# A nanobody interface with a bacterial magnesium transporter

The target was a bacterial protein annotated as a magnesium transporter, possibly a single domain of it: MPGLTARLDKLVYHYGGKCLPPGKPHAFVYFITLRNISDHTVTLLGRKWVIAQADGNRLVVEGDKIVGETPRLAPGEEFSYNSYHVTGIDAVAHGSFHGIDEQGRRVFTVLPPFAMQIPAGSPDPSCSYDNDGDEPGYSPS

The starting binder was a nanobody (VHH): QLQLVESGGGLVQAGGSMRLSCAASRNIRIDVMGWHRQAPGKQRELVAKIFRDYTMYADSVKGRFTISRDNTKNTVYLQMNSLKVEDTAVYYCWAFSLSRGESYWGQGTQVTVSS

This is the structural model for those sequences.
């Protein structure tokens, strides 16, 4: 019986332009929800991402914690978070999450893969330095 | 509602050093942070920015200024060494949130370098 599920709630594209590193001006912000569907308390311990790039290369990112946290989920509880991938090229994201239940058994789930496709055209930058230079310290409200 | 609070500005002699700090509130994840400056009669210019392990500096400050960040405090620093009179400006903290797609600016701190 599966004990943990993961879903992509939302994927948001931003063109970051010169605010982001050279060659990686595109940002994909992914919003994830993890749910404990077991009868035991589960502690989420970490994640692994495999980013399959359109050029055939793969990036692997894995580590402890999820956005700096190790959530403890009672049966039926959820944990939602967002994170991002910056890129210069189309990619497909493969995410997985792991943890441990209250009996010391390991739990694992795989997020369905999702595409990060750079939109055609020339999008307006989401990040800019174009707050009016004549009004120092301006903060949009 | 994110607030950026700069500190550390003031008067310093040419050749001296100064450290600026900028703290961001923790209610919004901030992904890129940096410093801009505006001298009297000039346009605001990027001084330095930091995003994870990527840093960038204006040519005029390379080798003299160092940007760093303490993510546990959500704070960015600018260490300014070998200061020159032309570094005199109001220095603005700047931040960008990827999840919100939004930029934020501090109110500025004056740095004055006397000869």
């Amino acid at each position: 019986m599966p004990g943990l599920t993961a879903r992509l709630d939302k994927l948001v594209y931003h063109y970051g332009g010169k605010c982001l590193p050279p060659g990686k001006p595109h940002a994909f912000v992914y919003f994830i929800t993890l749910r404990n569907i077991s009868d035991h308390t589960v502690t989420l311990l970490g994640r692994k991402w495999v980013i399959a790039q359109a050029d055939g290369n793969r990036l692997v990112v894995e580590g402890d914690k999820i956005v700096g946290e190790t959530p403890r989920l009672a049966p039926g509880e959820e944990f939602s978070y967002n994170s991002y991938h910056v890129t210069g090229i189309d990619a497909v994201a493969h995410g997985s999450f792991h943890g441990i239940d209250e009996q010391g058994r390991r739990v694992f789930t795989v997020l369905p893969p999702f595409a990060m496709q750079i939109p055609a055209g020339s999008p307006d930058p989401s990040c800019s330095y174009d707050n009016d230079g004549d009004e120092p310290g301006y903060s949009p409200s | 509602q994110l607030q950026l609070v700069e500190s550390g500005g003031g008067l310093v002699q040419a050749g001296g050093s100064m450290r600026l700090s900028c703290a961001a509130s923790r209610n919004i994840r901030i992904d890129v942070m940096g410093w801009h400056r505006q001298a009297p009669g000039k346009q605001r210019e990027l001084v330095a920015k930091i995003f994870r392990d990527y840093t960038m500096y204006a040519d005029s400050v390379k080798g003299r200024f160092t940007i760093s960040r303490d993510n546990t405090k959500n704070t960015v620093y600018l260490q300014m060494n070998s200061l020159k009179v032309e570094d005199t400006a109001v220095y603005y903290c700047w931040a960008f949130s990827l999840s919100r797609g939004e930029s934020y600016w501090g109110q500025g701190t004056q740095v004055t370098v006397s000869s």

Residues are numbered sequentially along each chain, not by an antibody convention. All structures and changes in binding were computed, and none was measured in the laboratory.

## The site

The site combined target strands, bearing His14, Asn82, Tyr84 and Val86, with loop segments around Lys18–Pro22 and Ser126–Tyr129. Of the nanobody's binding loops, CDR1 lay against target Asn82 and Tyr84, CDR2 spanned the first segment and the strands, and CDR3 reached from the strands to the second segment. The framework also met target Tyr129.

Each design made one substitution in the reference, the best binder up to that point, which was initially the starting sequence.

## Side chains of CDR2 and CDR3

Phe51Leu reduced a CDR2 side chain that rested on target Leu20, Pro21, Tyr84 and Val86. In silico, the variant's affinity was on par with the reference, which was retained. Leucine reached only Pro21 and Tyr84, but the binder shifted so that its Arg52 hydrogen-bonded to the target Tyr84 backbone and its Leu98 met target Ala27. Binder Arg44 lost a hydrogen bond to the target Tyr129 backbone. These gains and losses may have balanced.

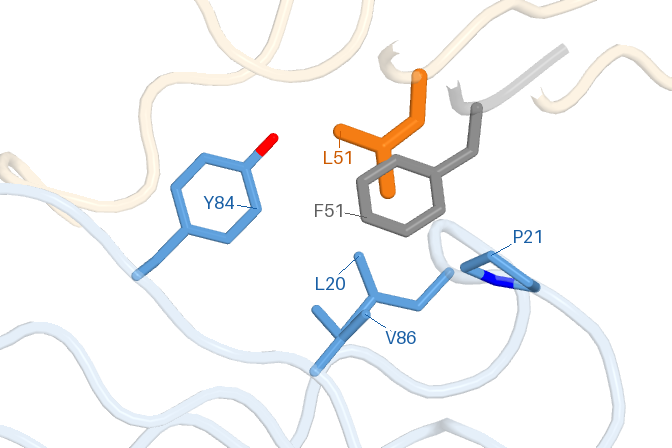
Phe51Leu is shown with the old side chain in gray, the new one in orange, and target Leu20, Pro21, Tyr84 and Val86 in blue. Here and below, any dashes link polar atoms that lie close in one sampled model; the description keeps to bonds found in a majority of the models.

Arg100Lys exchanged one positive residue for another at a CDR3 position with no lasting target contact. The variant was predicted to bind about as well and was not adopted. Lysine likewise found no partner, consistent with the unchanged result, although the pose moved and binder Arg44 again lost its hydrogen bond.

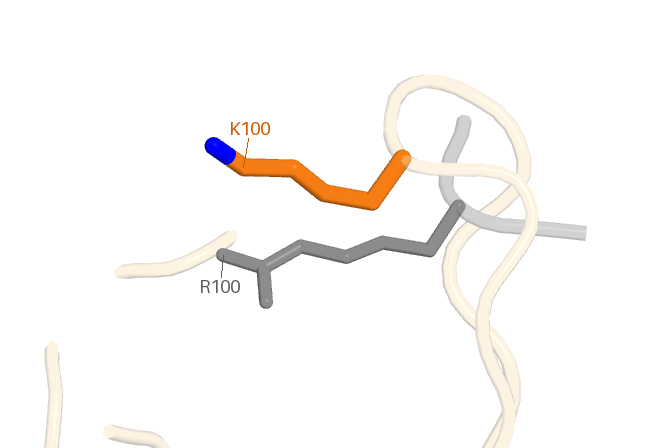
Arg100Lys is shown with no target residue near enough to draw.

Tyr54Met put a flexible chain in place of the CDR2 ring that lay against target Pro21 and Pro22. The predicted outcome was a large loss of affinity, and tyrosine stayed. The variant could not be placed reliably on the target. Aromatic faces pair well with proline rings, an interaction that methionine probably could not reproduce.

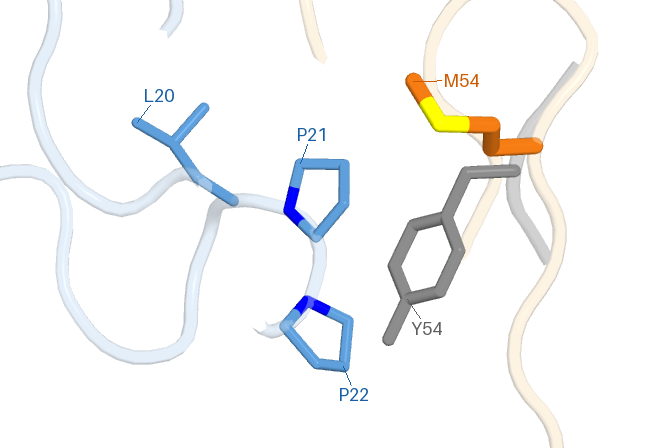
Tyr54Met is shown beside target Leu20, Pro21 and Pro22.

Phe96Lys introduced a charge in CDR3, where phenylalanine touched target Ser126 and Cys127. Computed affinity fell far below that of the reference, and the design was set aside. No dependable binding geometry emerged. Lysine plausibly sacrificed the ring's packing while bringing in a charge that is costly to remove from water.

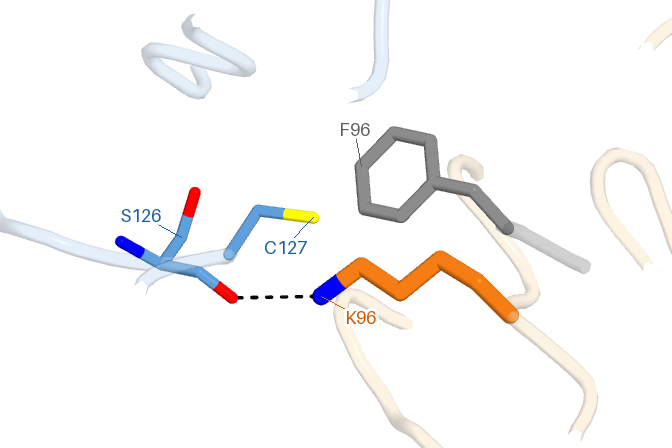
Phe96Lys is shown beside target Ser126 and Cys127.

Arg100Thr placed a short, neutral residue where the CDR3 arginine had no regular target partner. The variant was predicted to bind better and became the reference. Threonine made no persistent contact either, so local interactions did not explain the gain. In the altered pose, binder Glu45 met target Gly133, while binder Leu46 touched target Asp132 and formed a main-chain hydrogen bond with Asn131. Binder Arg29 lost its packing against target Asn82, and binder Arg44 its hydrogen bond. The benefit may have come indirectly, through loop shape or charge.

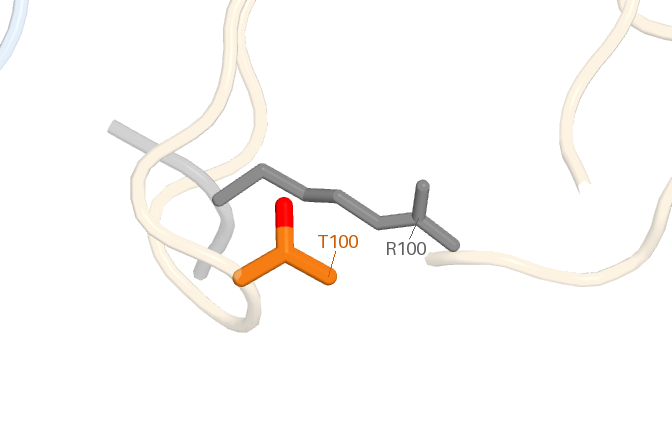
Arg100Thr is shown with no target residue within drawing range.

## Packing against the target's strands and loops

Leu98Phe enlarged a CDR3 residue that touched target His14, Ala27 and Tyr84 and hydrogen-bonded to His14 through its own backbone. A loss of affinity was predicted, so leucine was kept. The ring additionally reached target Leu20 and Val29, but the hydrogen bond disappeared, as did the framework contacts gained with Thr100. Binder Arg44 formed a salt bridge with target Asp130, and binder Trp105 met target Tyr129. The extra bulk seemed to push the binder into a less favorable pose despite these additions.

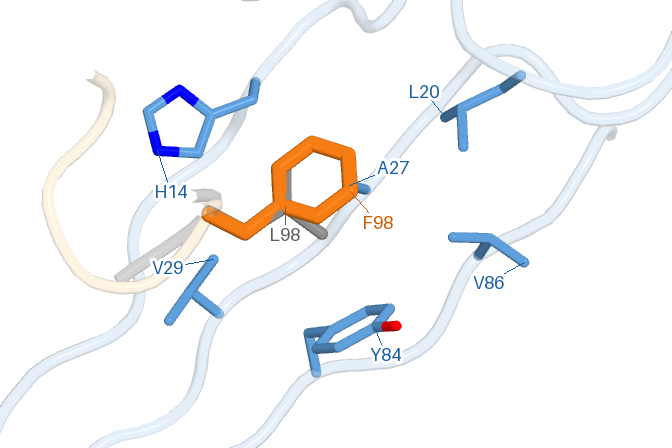
Leu98Phe is shown among target His14, Leu20, Ala27, Val29, Tyr84 and Val86.

Phe51Tyr added a hydroxyl to the CDR2 ring seated among target Leu20, Pro21, Tyr84 and Val86. In silico, affinity declined steeply, and the reference stood. The variant's position on the target was uncertain. Since leucine had been tolerated here, the likely difficulty was fitting a longer, polar-tipped side chain into a largely nonpolar patch.

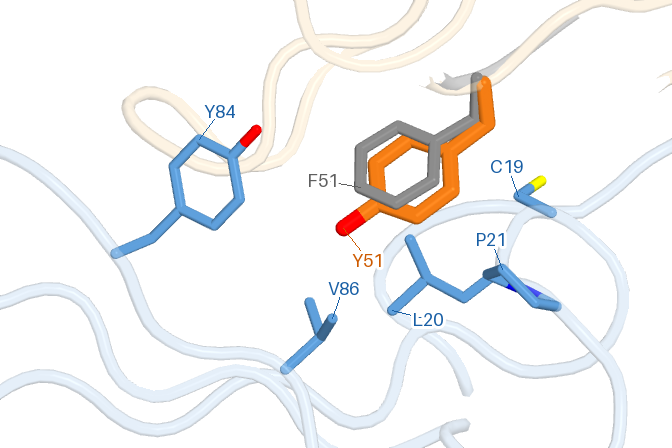
Phe51Tyr is laid onto the earlier design's pose, with target Cys19, Leu20, Pro21, Tyr84 and Val86.

Tyr54Ile replaced the binder's ring on target Pro21 and Pro22 with a branched aliphatic group. The variant was predicted to bind far worse and was dropped. It gave no trustworthy complex to inspect, but together with methionine it suggested that hydrophobicity alone did not satisfy the prolines.

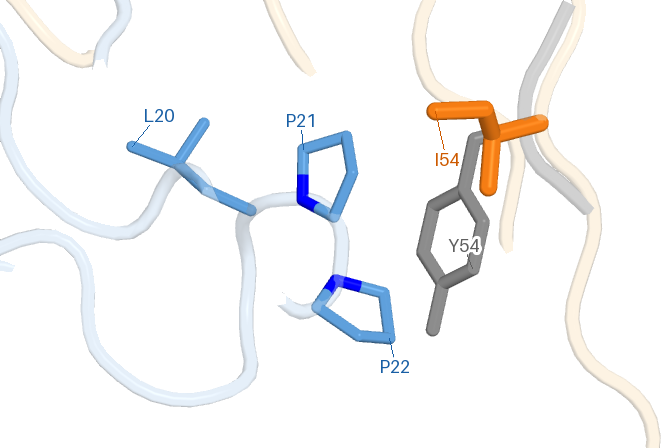
Tyr54Ile is laid onto the earlier design's pose, with target Leu20, Pro21 and Pro22.

Phe96Leu kept a nonpolar residue where the CDR3 ring met target Ser126 and Cys127. The computed result was a large loss of affinity, and phenylalanine remained. The new contacts could not be established. Because uncharged leucine fared poorly just as lysine had, loss of the broad, flat ring was the simplest shared explanation.

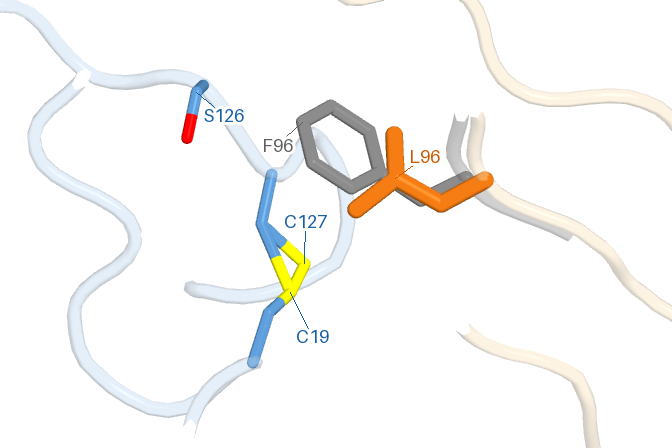
Phe96Leu is shown beside target Cys19, Ser126 and Cys127.

Leu98His brought a polar ring to the CDR3 position adjoining target His14, Ala27 and Tyr84. Modelled affinity dropped sharply relative to the reference, which was unchanged. No convincing pose was found. Both rings tried here may have fitted less well than leucine, with histidine perhaps paying a further price for burying polar nitrogens.

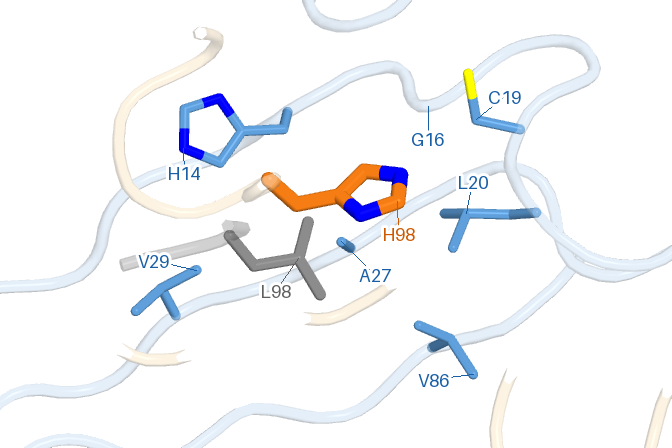
Leu98His is laid onto the earlier design's pose, with target His14, Gly16, Cys19, Leu20, Ala27, Val29 and Val86.

Lys49Tyr altered a CDR2 residue that hydrogen-bonded to target Tyr129 and to the backbone of target Lys18. The prediction was a large loss of affinity, and lysine was retained. The variant had no well-defined placement. Lysine's slender chain and terminal amine had linked two target loops, which a rigid phenol probably could not do in the same space.

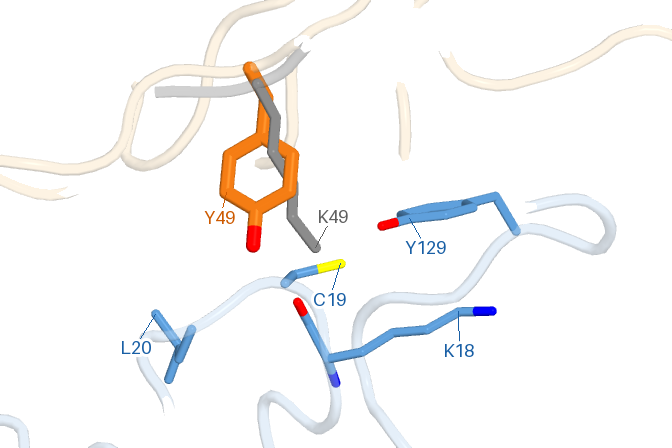
Lys49Tyr is laid onto the earlier design's pose, with target Lys18, Cys19, Leu20 and Tyr129.

Tyr54Leu substituted a side chain branched farther from the backbone than isoleucine for the binder tyrosine covering target Pro21 and Pro22. The variant was predicted to bind much more weakly and was not kept. Its binding mode was unresolved, but the result strengthened the inference that aliphatic shapes could not stand in for the ring.

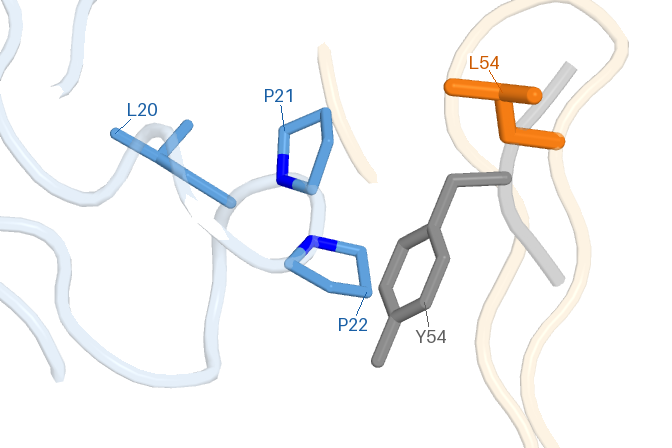
Tyr54Leu is shown beside target Leu20, Pro21 and Pro22.

## The face formed by CDR1 and CDR2

Arg52Asn shortened and neutralized a CDR2 residue that both leaned on target Tyr84 and hydrogen-bonded to it. In silico, affinity improved, and this design, which also carried Thr100, became the reference. Asparagine kept a hydrogen bond to Tyr84 without the packing. A compact amide may have supplied that bond at a lower cost in lost flexibility and desolvation.

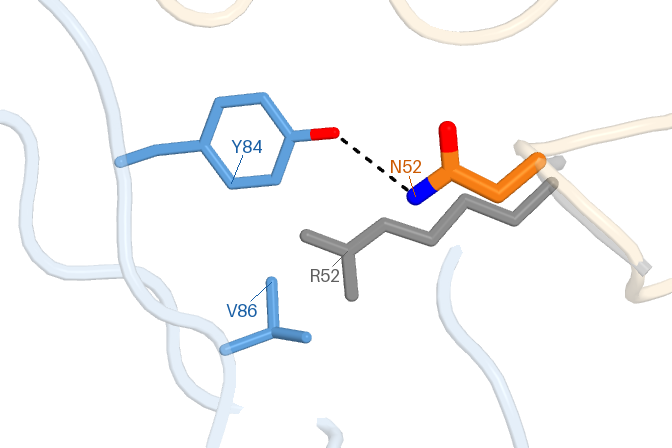
Arg52Asn is shown beside target Tyr84 and Val86.

Val32Ile added a carbon to a CDR1 side chain that only grazed target Cys19 and Leu20. The predicted outcome was a loss of affinity, so valine stayed. Isoleucine made firmer contact with Cys19, and the binder moved. The contacts did not explain the decline, though the added bulk may have disturbed the fit nearby.

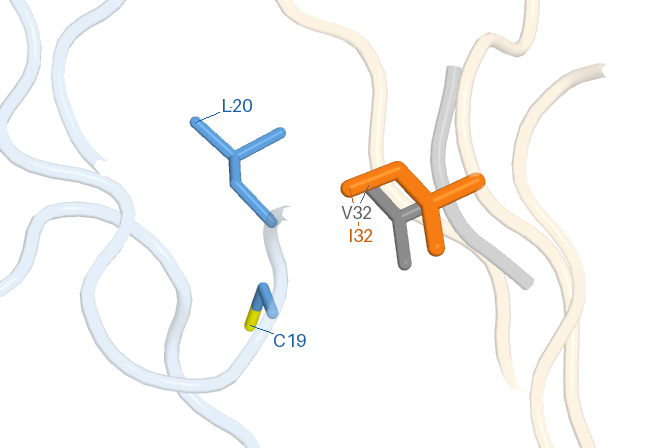
Val32Ile is shown beside target Cys19 and Leu20.

Tyr54Asn set a small amide where the binder's ring met target Pro21 and Pro22. Calculated affinity was far below that of the reference, and the substitution was discarded. No reliable structure resulted. A polar group had served no better than the nonpolar replacements, again pointing to tyrosine's aromatic face as the probable requirement.

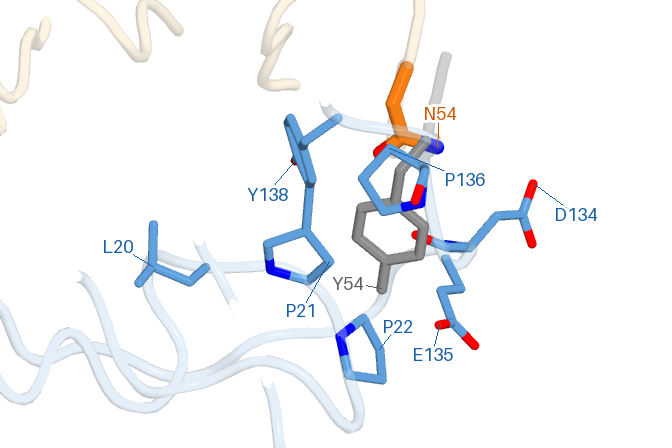
Tyr54Asn is shown with target Leu20, Pro21, Pro22, Asp134, Glu135, Pro136 and Tyr138.

Ile30Leu moved the branch point of a CDR1 side chain that had no consistent hold on the target. The variant was predicted to bind better and became the reference, retaining Asn52 and Thr100. Leucine settled against target Asn82, Ser83 and Tyr84. As the pose adjusted, binder Arg29 reached target Val67, and binder Phe96 reached target Gly16 and Cys19. Binder Trp94 left target Cys127, and binder Leu98 lost its backbone bond to target His14. Leucine's shape apparently gave access to a strand surface that its isomer had missed.

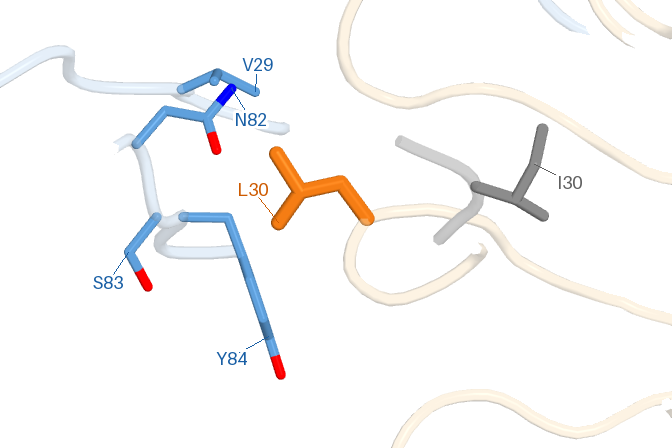
Ile30Leu is shown with the old binder laid onto the new pose, beside target Val29, Asn82, Ser83 and Tyr84.

Phe51Leu was then made in this reference, where the CDR2 ring touched target Pro21, Tyr84 and Val86. Essentially no change in affinity was predicted, and phenylalanine was kept. Leucine held Pro21 and Tyr84 but not Val86, and in the shifted pose binder Asn52 lost its hydrogen bond to target Tyr84. A smaller nonpolar residue thus appeared sufficient in both backgrounds.

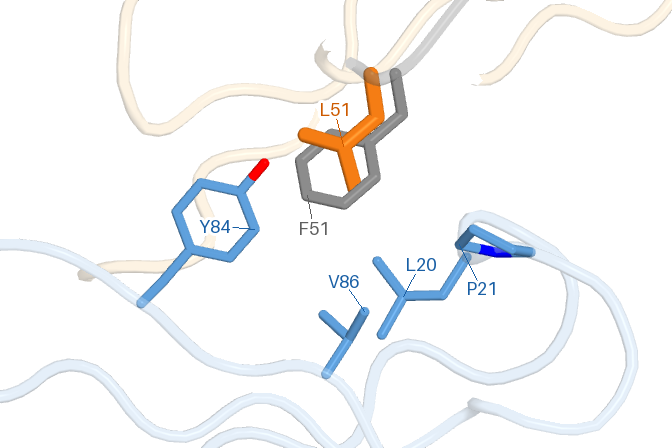
Phe51Leu is shown among target Leu20, Pro21, Tyr84 and Val86.

Arg29Ile replaced a CDR1 residue that lay on target Val67 and hydrogen-bonded to both the side chain and backbone of target Asn82. In silico, affinity declined greatly, and arginine was retained. Isoleucine made no stable target contact. With the binder repositioned, its Trp94 regained target Cys127 and its Leu98 lost target Leu20. Arginine's reach and hydrogen-bond donors were probably what this position needed.

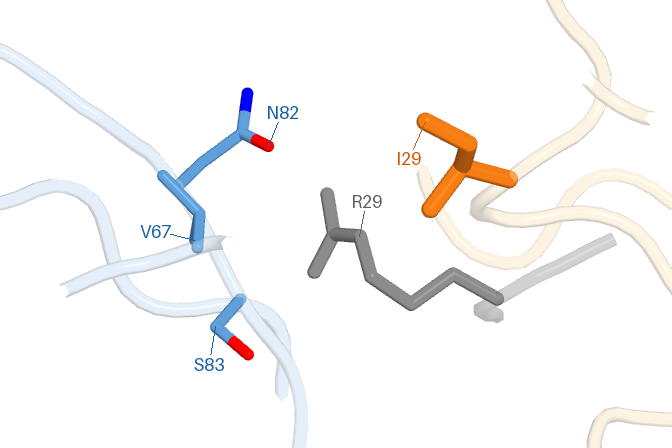
Arg29Ile is shown beside target Val67, Asn82 and Ser83.

## The assembled interface

The best design combined Ile30Leu, Arg52Asn and Arg100Thr. Its interface was modelled with confidence, and it was predicted to bind far better than the starting nanobody.

Its sequence was: QLQLVESGGGLVQAGGSMRLSCAASRNIRLDVMGWHRQAPGKQRELVAKIFNDYTMYADSVKGRFTISRDNTKNTVYLQMNSLKVEDTAVYYCWAFSLSTGESYWGQGTQVTVSS

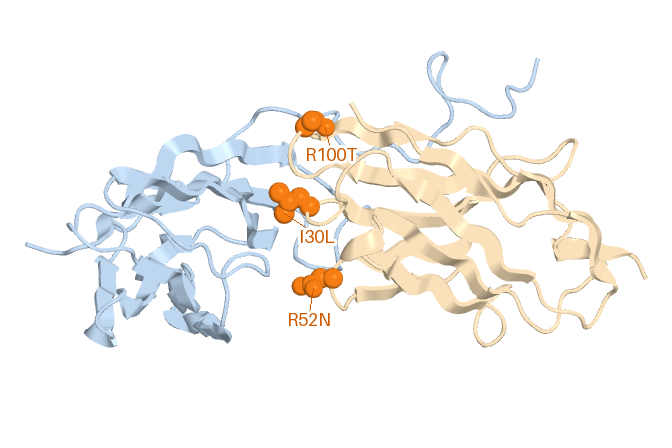
The whole final complex is shown with the target in pale blue, the binder in pale orange, and the side chains that differ from the start as orange spheres.

Against the target's loops, the predictions favored aromatic rings at two binder positions: Tyr54 on target Pro21 and Pro22, and Phe96 on target Gly16, Cys19, Ser126 and Cys127. They also favored long hydrogen-bond donors, with binder Lys49 linking target Lys18 and Tyr129, and binder Arg29 engaging target Asn82. Every replacement tried at these positions brought a large predicted loss.

Around target Tyr84, the predictions favored leucine at binder positions 30 and 98, phenylalanine or leucine at 51, and asparagine over arginine at 52. Outside the direct contacts, threonine was preferred to a long, positive side chain at binder position 100. The other changes to avoid in the binder were a hydroxyl on the ring at 51, a ring at 98 and added bulk at 32. Side chains of suitable shape and polarity appeared to matter more than simply touching more of the target.